A binder at this site on the bacterial plasmid maintenance system killer protein faces mixed chemistry: exposed leucine and isoleucine side chains lie among acidic residues, with basic groups on the neighboring loops. The binder here is a nanobody, and both chains are numbered sequentially, not by an antibody scheme. All structures and binding effects are computed estimates that only experiments could confirm.

Target: MNIYTEDEALIELLEEGCTNDKRYKKLPKDVIKGYIKAYNHLRAATRIEDLFRVGSLHYERLKGNLKDLESVRCTGRWRLIFKSSAIDGSLIITEIELIEISNHYGD

Starting design: QVQLVETGGGLVQPGGSLRLSCTASGFTFRKYHMHWVRQAPGKGLEWLSSILRNSRTTSYADSVKGRFTISRDNAKNTLYLQMNSLQPDDTAVYFCARSLGVFFEEDADYWGQGTQVTVSS

Here is the predicted structure of the unmutated complex.
Amino acid sequence: MNIYTEDEALIELLEEGCTNDKRYKKLPKDVIKGYIKAYNHLRAATRIEDLFRVGSLHYERLKGNLKDLESVRCTGRWRLIFKSSAIDGSLIITEIELIEISNHYGD
Amino acid sequence: QVQLVETGGGLVQPGGSLRLSCTASGFTFRKYHMHWVRQAPGKGLEWLSSILRNSRTTSYADSVKGRFTISRDNAKNTLYLQMNSLQPDDTAVYFCARSLGVFFEEDADYWGQGTQVTVSS
Repeated sequence: MNIYTEDEALIELLEEGCTNDKRYKKLPKDVIKGYIKAYNHLRAATRIEDLFRVGSLHYERLKGNLKDLESVRCTGRWRLIFKSSAIDGSLIITEIELIEISNHYGD
Repeated sequence: QVQLVETGGGLVQPGGSLRLSCTASGFTFRKYHMHWVRQAPGKGLEWLSSILRNSRTTSYADSVKGRFTISRDNAKNTLYLQMNSLQPDDTAVYFCARSLGVFFEEDADYWGQGTQVTVSS
């Protein structure tokens, strides 16, 4: 299973714990830690239901203009938005693309 | 200054096609997700389609799915909407919009002036 992103800031957060990207350079440290923890859960998943079973992730599929996207909780109102791909006709995940960290999905 | 300029609108017959363009300037286009919305006379805004900055992740409203295709060229700072099988109900002003975040309603922060599309026999 392959996890990738074209967003350099998301990579910097994983590797360096910080980034100069204006979207994320002022993120609270607990949000960054939550993002890394969520990333590790995604790395460990083989099937989509593995994400449902981790209650603290609060896995959801999105609606509206985002209906092909998914989210898991980082901490509080902050969520990691991503897209998973699976083998045709199965729930076995082959790829995950990380899209962004957002607080607009909040409660 | 930030600009989004829509072009390619016009008058077409039912069943016809149009290709809209949205040319961006004054910001780093490749960092933004892009959207098409429209406003028919006397109605509110209707979200039609989105394409994320990765140029691959797209979504469509049910009313246009299969007929409209969104695309972008980050090298040319241009967003496109190919509209096929146009019907009179597609008559509207069409706007492009940008966002840093994926949620159109919460994250869109700039719209263009719009281009008129009229579908009539």

Trial 1. The binder bearing Leu52Ile in CDR2 and Val102Trp in CDR3 is predicted to stick far worse than the start, which remains the working design. Binder Leu52 rests on target Leu69 and Ile99, while Val102 fits against target Leu66, Leu69 and Glu100. The variant has no reliable pose. An indole may be too large here, though the branching change at 52 could also contribute.

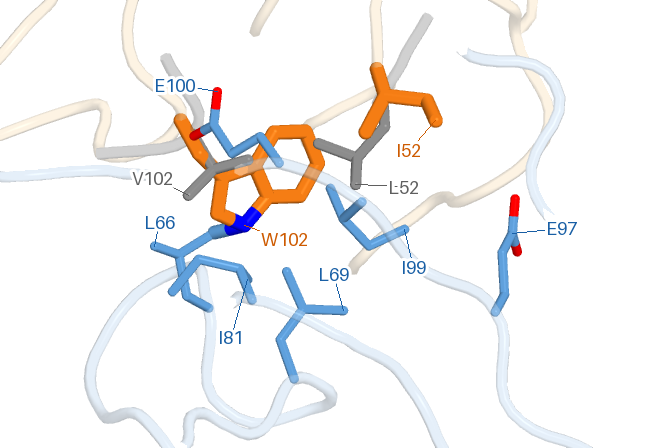
Val102Trp and Leu52Ile, old side chains gray and new ones orange, with target Leu66, Leu69, Ile99 and Glu100 in blue. These views use one predicted model apiece and draw its polar contacts as dashes; a bond that most other predictions lack is treated as absent in the text.

Trial 2. After Thr57Pro in CDR2 and Phe104Leu and Asp107Lys in CDR3, the binder shows a predicted loss in affinity. Binder Thr57 and Phe104 only graze the target, whereas binder Asp107 hydrogen-bonds to target His104. The variant cannot be placed with confidence. Losing that bond or constraining the backbone with proline might be responsible.

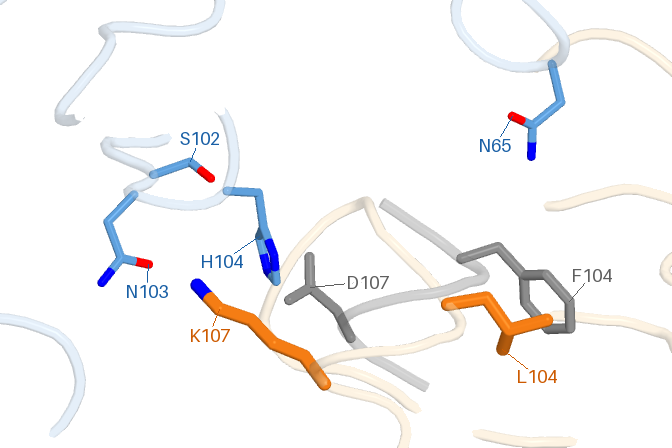
Asp107Lys and Phe104Leu with target Asn65 and His104.

Trial 3. With the working design as the baseline, Val102Thr lowers computed affinity and leaves the pose uncertain. Threonine nearly matches valine in shape but exchanges a methyl for a hydroxyl. The likely cost is burying a polar group against target Leu66 and Leu69.

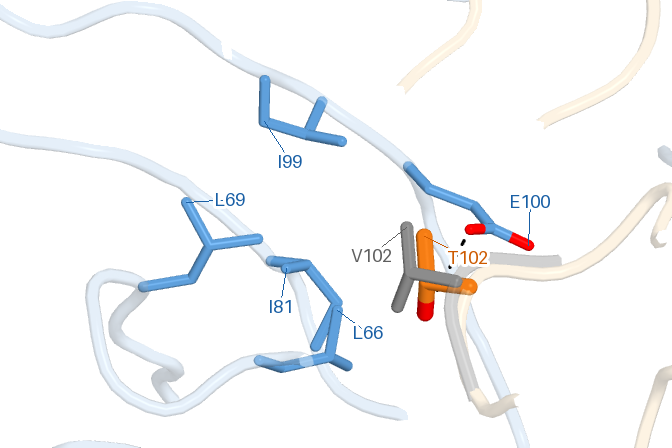
Val102Thr with target Leu66, Leu69 and Glu100.

Trial 4. With Phe104Tyr in place, the binder roughly matches the working design in predicted binding. Either ring only brushes target Asn65, so the added hydroxyl seems to have little to do. The working design keeps phenylalanine.

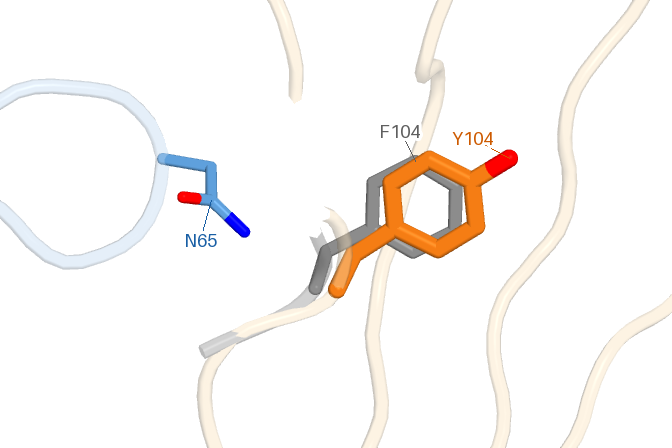
Phe104Tyr with target Asn65.

Trial 5. Against the target, Asn54His and Arg56Ile in CDR2 with Gly101Ile in CDR3 make for a worse predicted binder. Binder Asn54 hydrogen-bonds to target Glu97, and Arg56 forms salt bridges with target Glu6 and Glu97. Isoleucine cannot supply that charge pairing, but with three replacements and no dependable pose, the cause stays open.

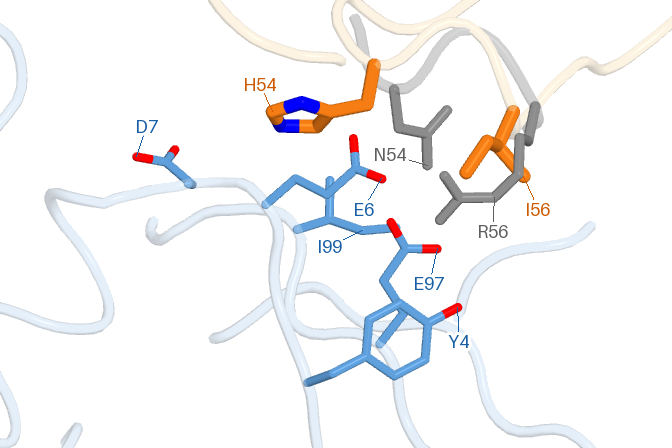
Asn54His and Arg56Ile with target Tyr4, Glu6 and Glu97.

Trial 6. Val102Lys with Asp107Leu versus the working design: a large predicted advantage to the working design. No convincing pose emerges. Lysine would bring a charge to the target leucines that valine covers, and leucine cannot reproduce the aspartate's hydrogen bond to target His104. Both may contribute.

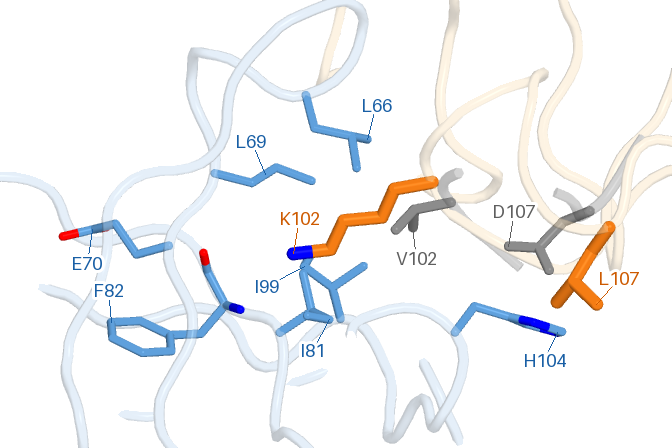
Val102Lys and Asp107Leu, laid onto the earlier pose, with target Leu66, Leu69 and His104.

Trial 7. The binder bearing Glu106Lys and Ala108Val in CDR3 is predicted to stick better, and becomes the working design. Binder Glu106 lies against target His104; lysine keeps that contact and also reaches target Asp107. Removing a negative charge near that acid plausibly helps, although no salt bridge appears. Binder position 108 has no lasting target contact before or after, but an indirect contribution remains possible.

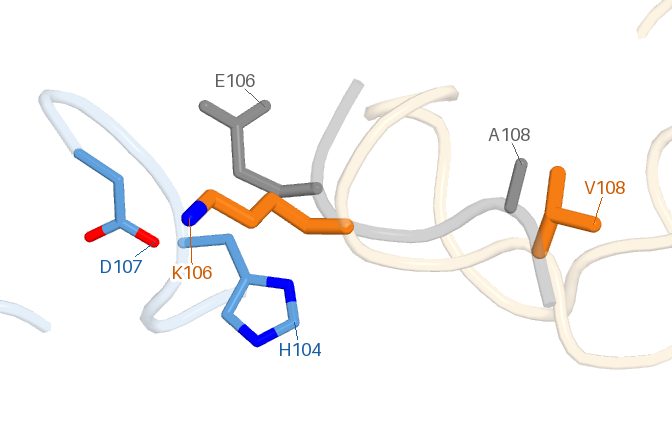
Glu106Lys and Ala108Val with target His104 and Asp107.

Trial 8. After Val102His, the binder shows a large predicted loss in affinity and no trustworthy pose. Valine packs against target Leu66 and Leu69 while making a backbone hydrogen bond to target Glu100. The larger, more polar imidazole probably suits that snug arrangement poorly.

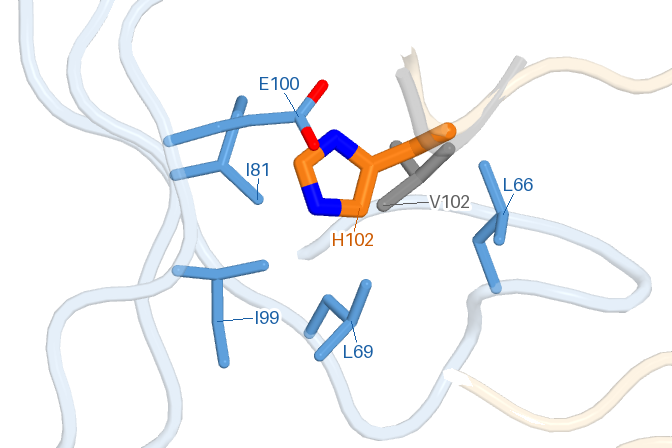
Val102His, laid onto the earlier pose, with target Leu66, Leu69 and Glu100.

Trial 9. Relative to the working design, Ser59Leu in CDR2 with Gly101Asp and Phe103Met in CDR3 lowers computed affinity. Binder Leu59 trades serine's hydrogen bond to the backbone of target Asn65 for contact with target Leu69. Binder Asp101 hydrogen-bonds to target Ser102 and meets His104, but sits near the like charge of target Glu100. Methionine retains most of phenylalanine's contacts. Among other rearrangements, binder Val102 moves from target Leu66 to Ile81. Repulsion and disturbed packing may outweigh the gains.

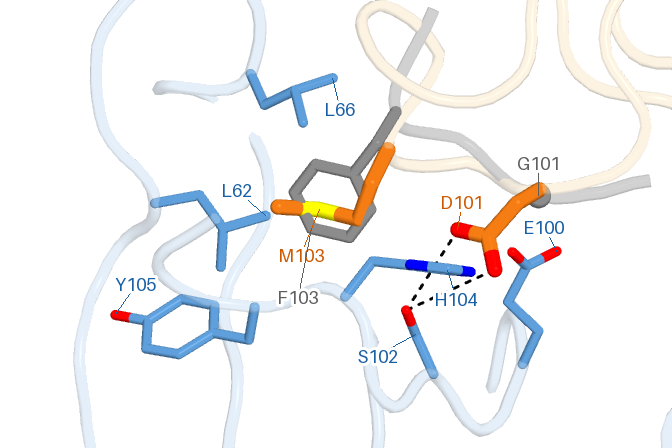
Phe103Met and Gly101Asp with target Leu66, Glu100, Ser102 and His104.

Trial 10. With His33Phe in CDR1 and Leu100Gln in CDR3, the binder is predicted to underperform the working design. Binder His33 hydrogen-bonds to target Glu100, whereas phenylalanine leans on target Ile99. Glutamine keeps leucine's contact with target Arg23. Binder Arg56 also loses its salt bridges to target Glu6 and Glu97, so the added hydrophobic contact seems poor compensation for the lost polar pairing.

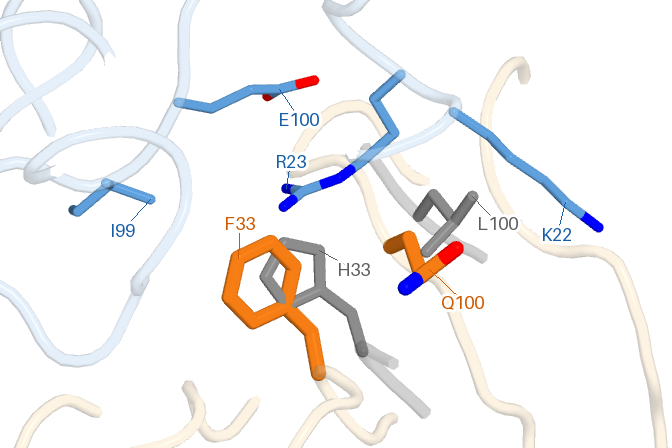
Leu100Gln and His33Phe with target Arg23, Ile99 and Glu100.

Trial 11. Against the target, Asn54Ile and Leu100Tyr make for a worse predicted binder. Isoleucine touches target Glu6 and Glu97 without asparagine's hydrogen bond, and binder Arg56 loses its bridge to target Glu6. Tyrosine only skims target Arg23, where leucine packs. A nonpolar group among carboxylates is a plausible liability, though neither replacement is tested alone.

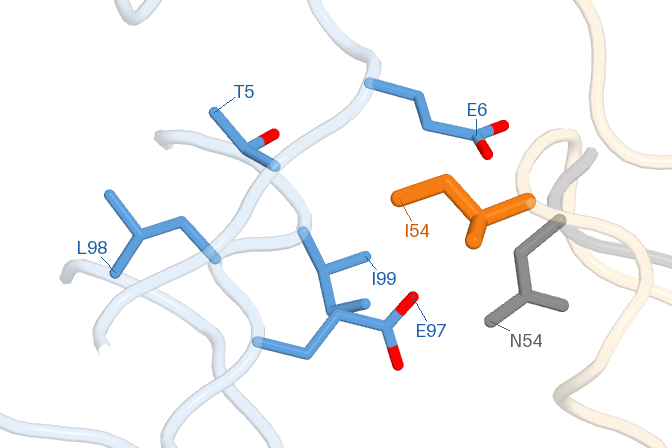
Asn54Ile with target Glu6 and Glu97.

Trial 12. Val102Thr with Lys106Glu versus the working design: a large computed advantage to the working design. The variant's pose is unresolved. Threonine is already unfavorable alone in trial 3, and restoring glutamate where lysine meets target Asp107 may add repulsion to that penalty.

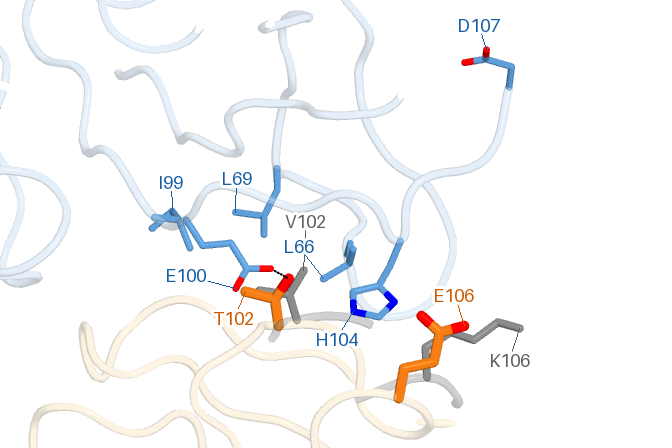
Val102Thr and Lys106Glu with target Leu66, Leu69, His104 and Asp107.

Trial 13. The binder bearing Val102Arg and Asp107Ser is expected to stick far worse than the working design. No reliable pose shows what either new side chain does. Arginine is long and charged where valine is compact and nonpolar, so the result fits the other replacements at binder position 102, though serine's share is unknown.

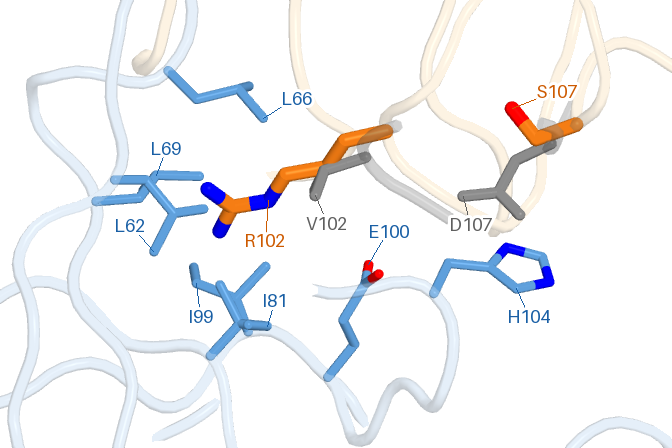
Val102Arg and Asp107Ser, laid onto the earlier pose, with target Leu66, Leu69, Glu100 and His104.

Trial 14. After Asn54Arg, the binder shows a large predicted loss in affinity. A positive charge might seem suited to target Glu97, yet the variant cannot be confidently placed. Together with the histidine and isoleucine variants, this suggests that the position needs asparagine's small size and hydrogen-bonding geometry.

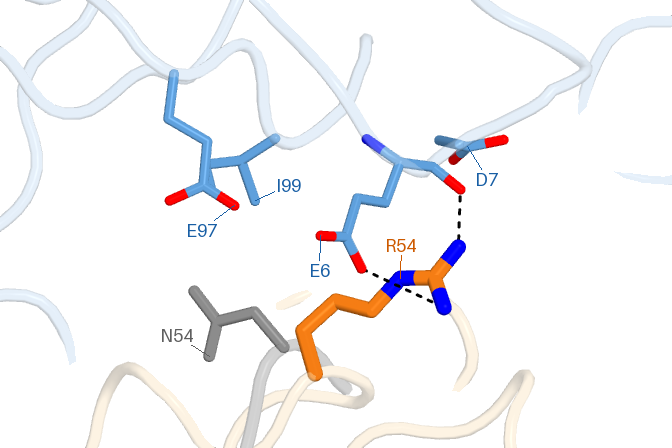
Asn54Arg with target Glu6, Asp7 and Glu97.

Trial 15. With the working design as the baseline, Phe103Tyr raises predicted affinity, and is carried forward. The ring stays against target Leu66, Ser102 and His104 but leaves Leu62 and Tyr105. Binder Val102 and Phe104 gain backbone hydrogen bonds to target Asn65, and framework Trp47 reaches target Gly64. The hydroxyl shows no hydrogen bond of its own to the target, so the benefit may come from reseating the loop.

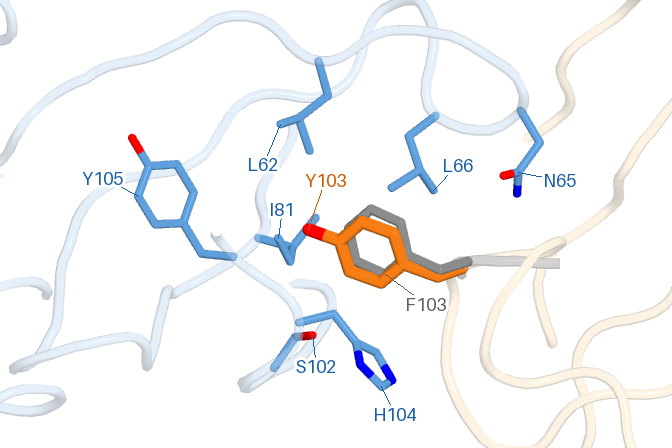
Phe103Tyr with target Leu62, Asn65, Leu66, Ser102 and His104.

Trial 16. With Arg53Trp in CDR2 and Leu100Tyr and Lys106Thr in CDR3, the binder is predicted to outperform the working design, and all three are kept. In the working design's model, Arg53 sits near the like charge of target Arg23. Tryptophan instead packs against target Glu6, Asp7 and Ile99 and hydrogen-bonds to the Ile99 backbone. Binder Thr106 exchanges lysine's packing for a hydrogen bond to target His104, while Tyr100 gives up leucine's contacts with target Lys22 and Arg23 and scarcely reaches Glu100.

The pose shifts: binder Lys31 gains a salt bridge to target Asp21, though it also nears target Arg23, and the contacts gained in trial 15 disappear. Relieved repulsion and new hydrogen bonds could explain the gain, but no single replacement can be credited.

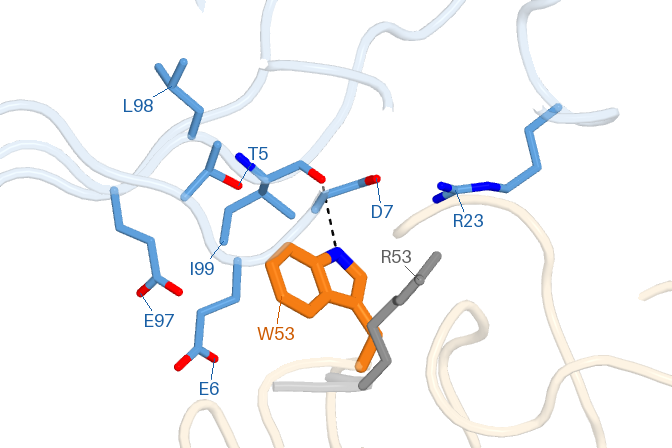
Arg53Trp with target Glu6, Asp7, Arg23 and Ile99.

This design is the overall best and is predicted to bind far better than the start, from which it differs by Arg53Trp, Leu100Tyr, Phe103Tyr, Glu106Thr and Ala108Val.

Final design: QVQLVETGGGLVQPGGSLRLSCTASGFTFRKYHMHWVRQAPGKGLEWLSSILWNSRTTSYADSVKGRFTISRDNAKNTLYLQMNSLQPDDTAVYFCARSYGVYFETDVDYWGQGTQVTVSS

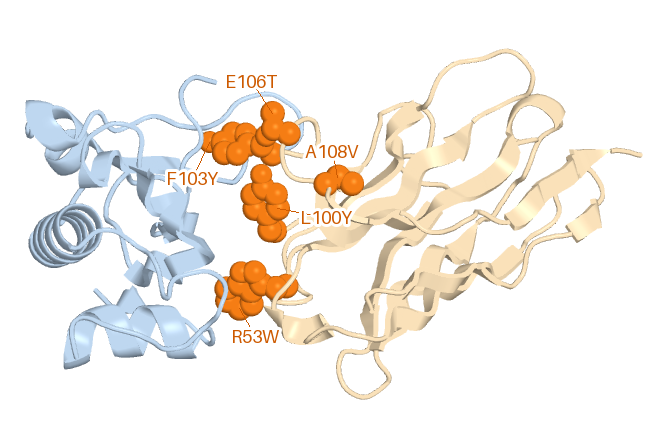
The whole final complex, target pale blue and binder pale orange, with side chains that differ from the start as orange spheres.

The predictions favor a compact, nonpolar valine at binder position 102, covering target Leu66 and Leu69 with its backbone bonded to target Glu100. Beside it they favor Tyr103 against target Leu66 and His104, the only gain traced to a single replacement. The target's acids call for well-fitted polar partners: binder His33 for target Glu100, binder Asn54 for target Glu97, and binder Arg56 for target Glu6 and Glu97. Tryptophan at binder position 53 and threonine or lysine at 106 also appear favorable, although their support, like that for His33 and Arg56, comes from combined replacements. Binder position 104 accepts either phenylalanine or tyrosine.

The predictions disfavor bulk, polarity or charge at binder position 102 and arginine at 54. More tentatively, they argue against acids at binder positions 101 and 106, and against trading the polar side chains at 33, 54 and 56 for hydrophobic ones.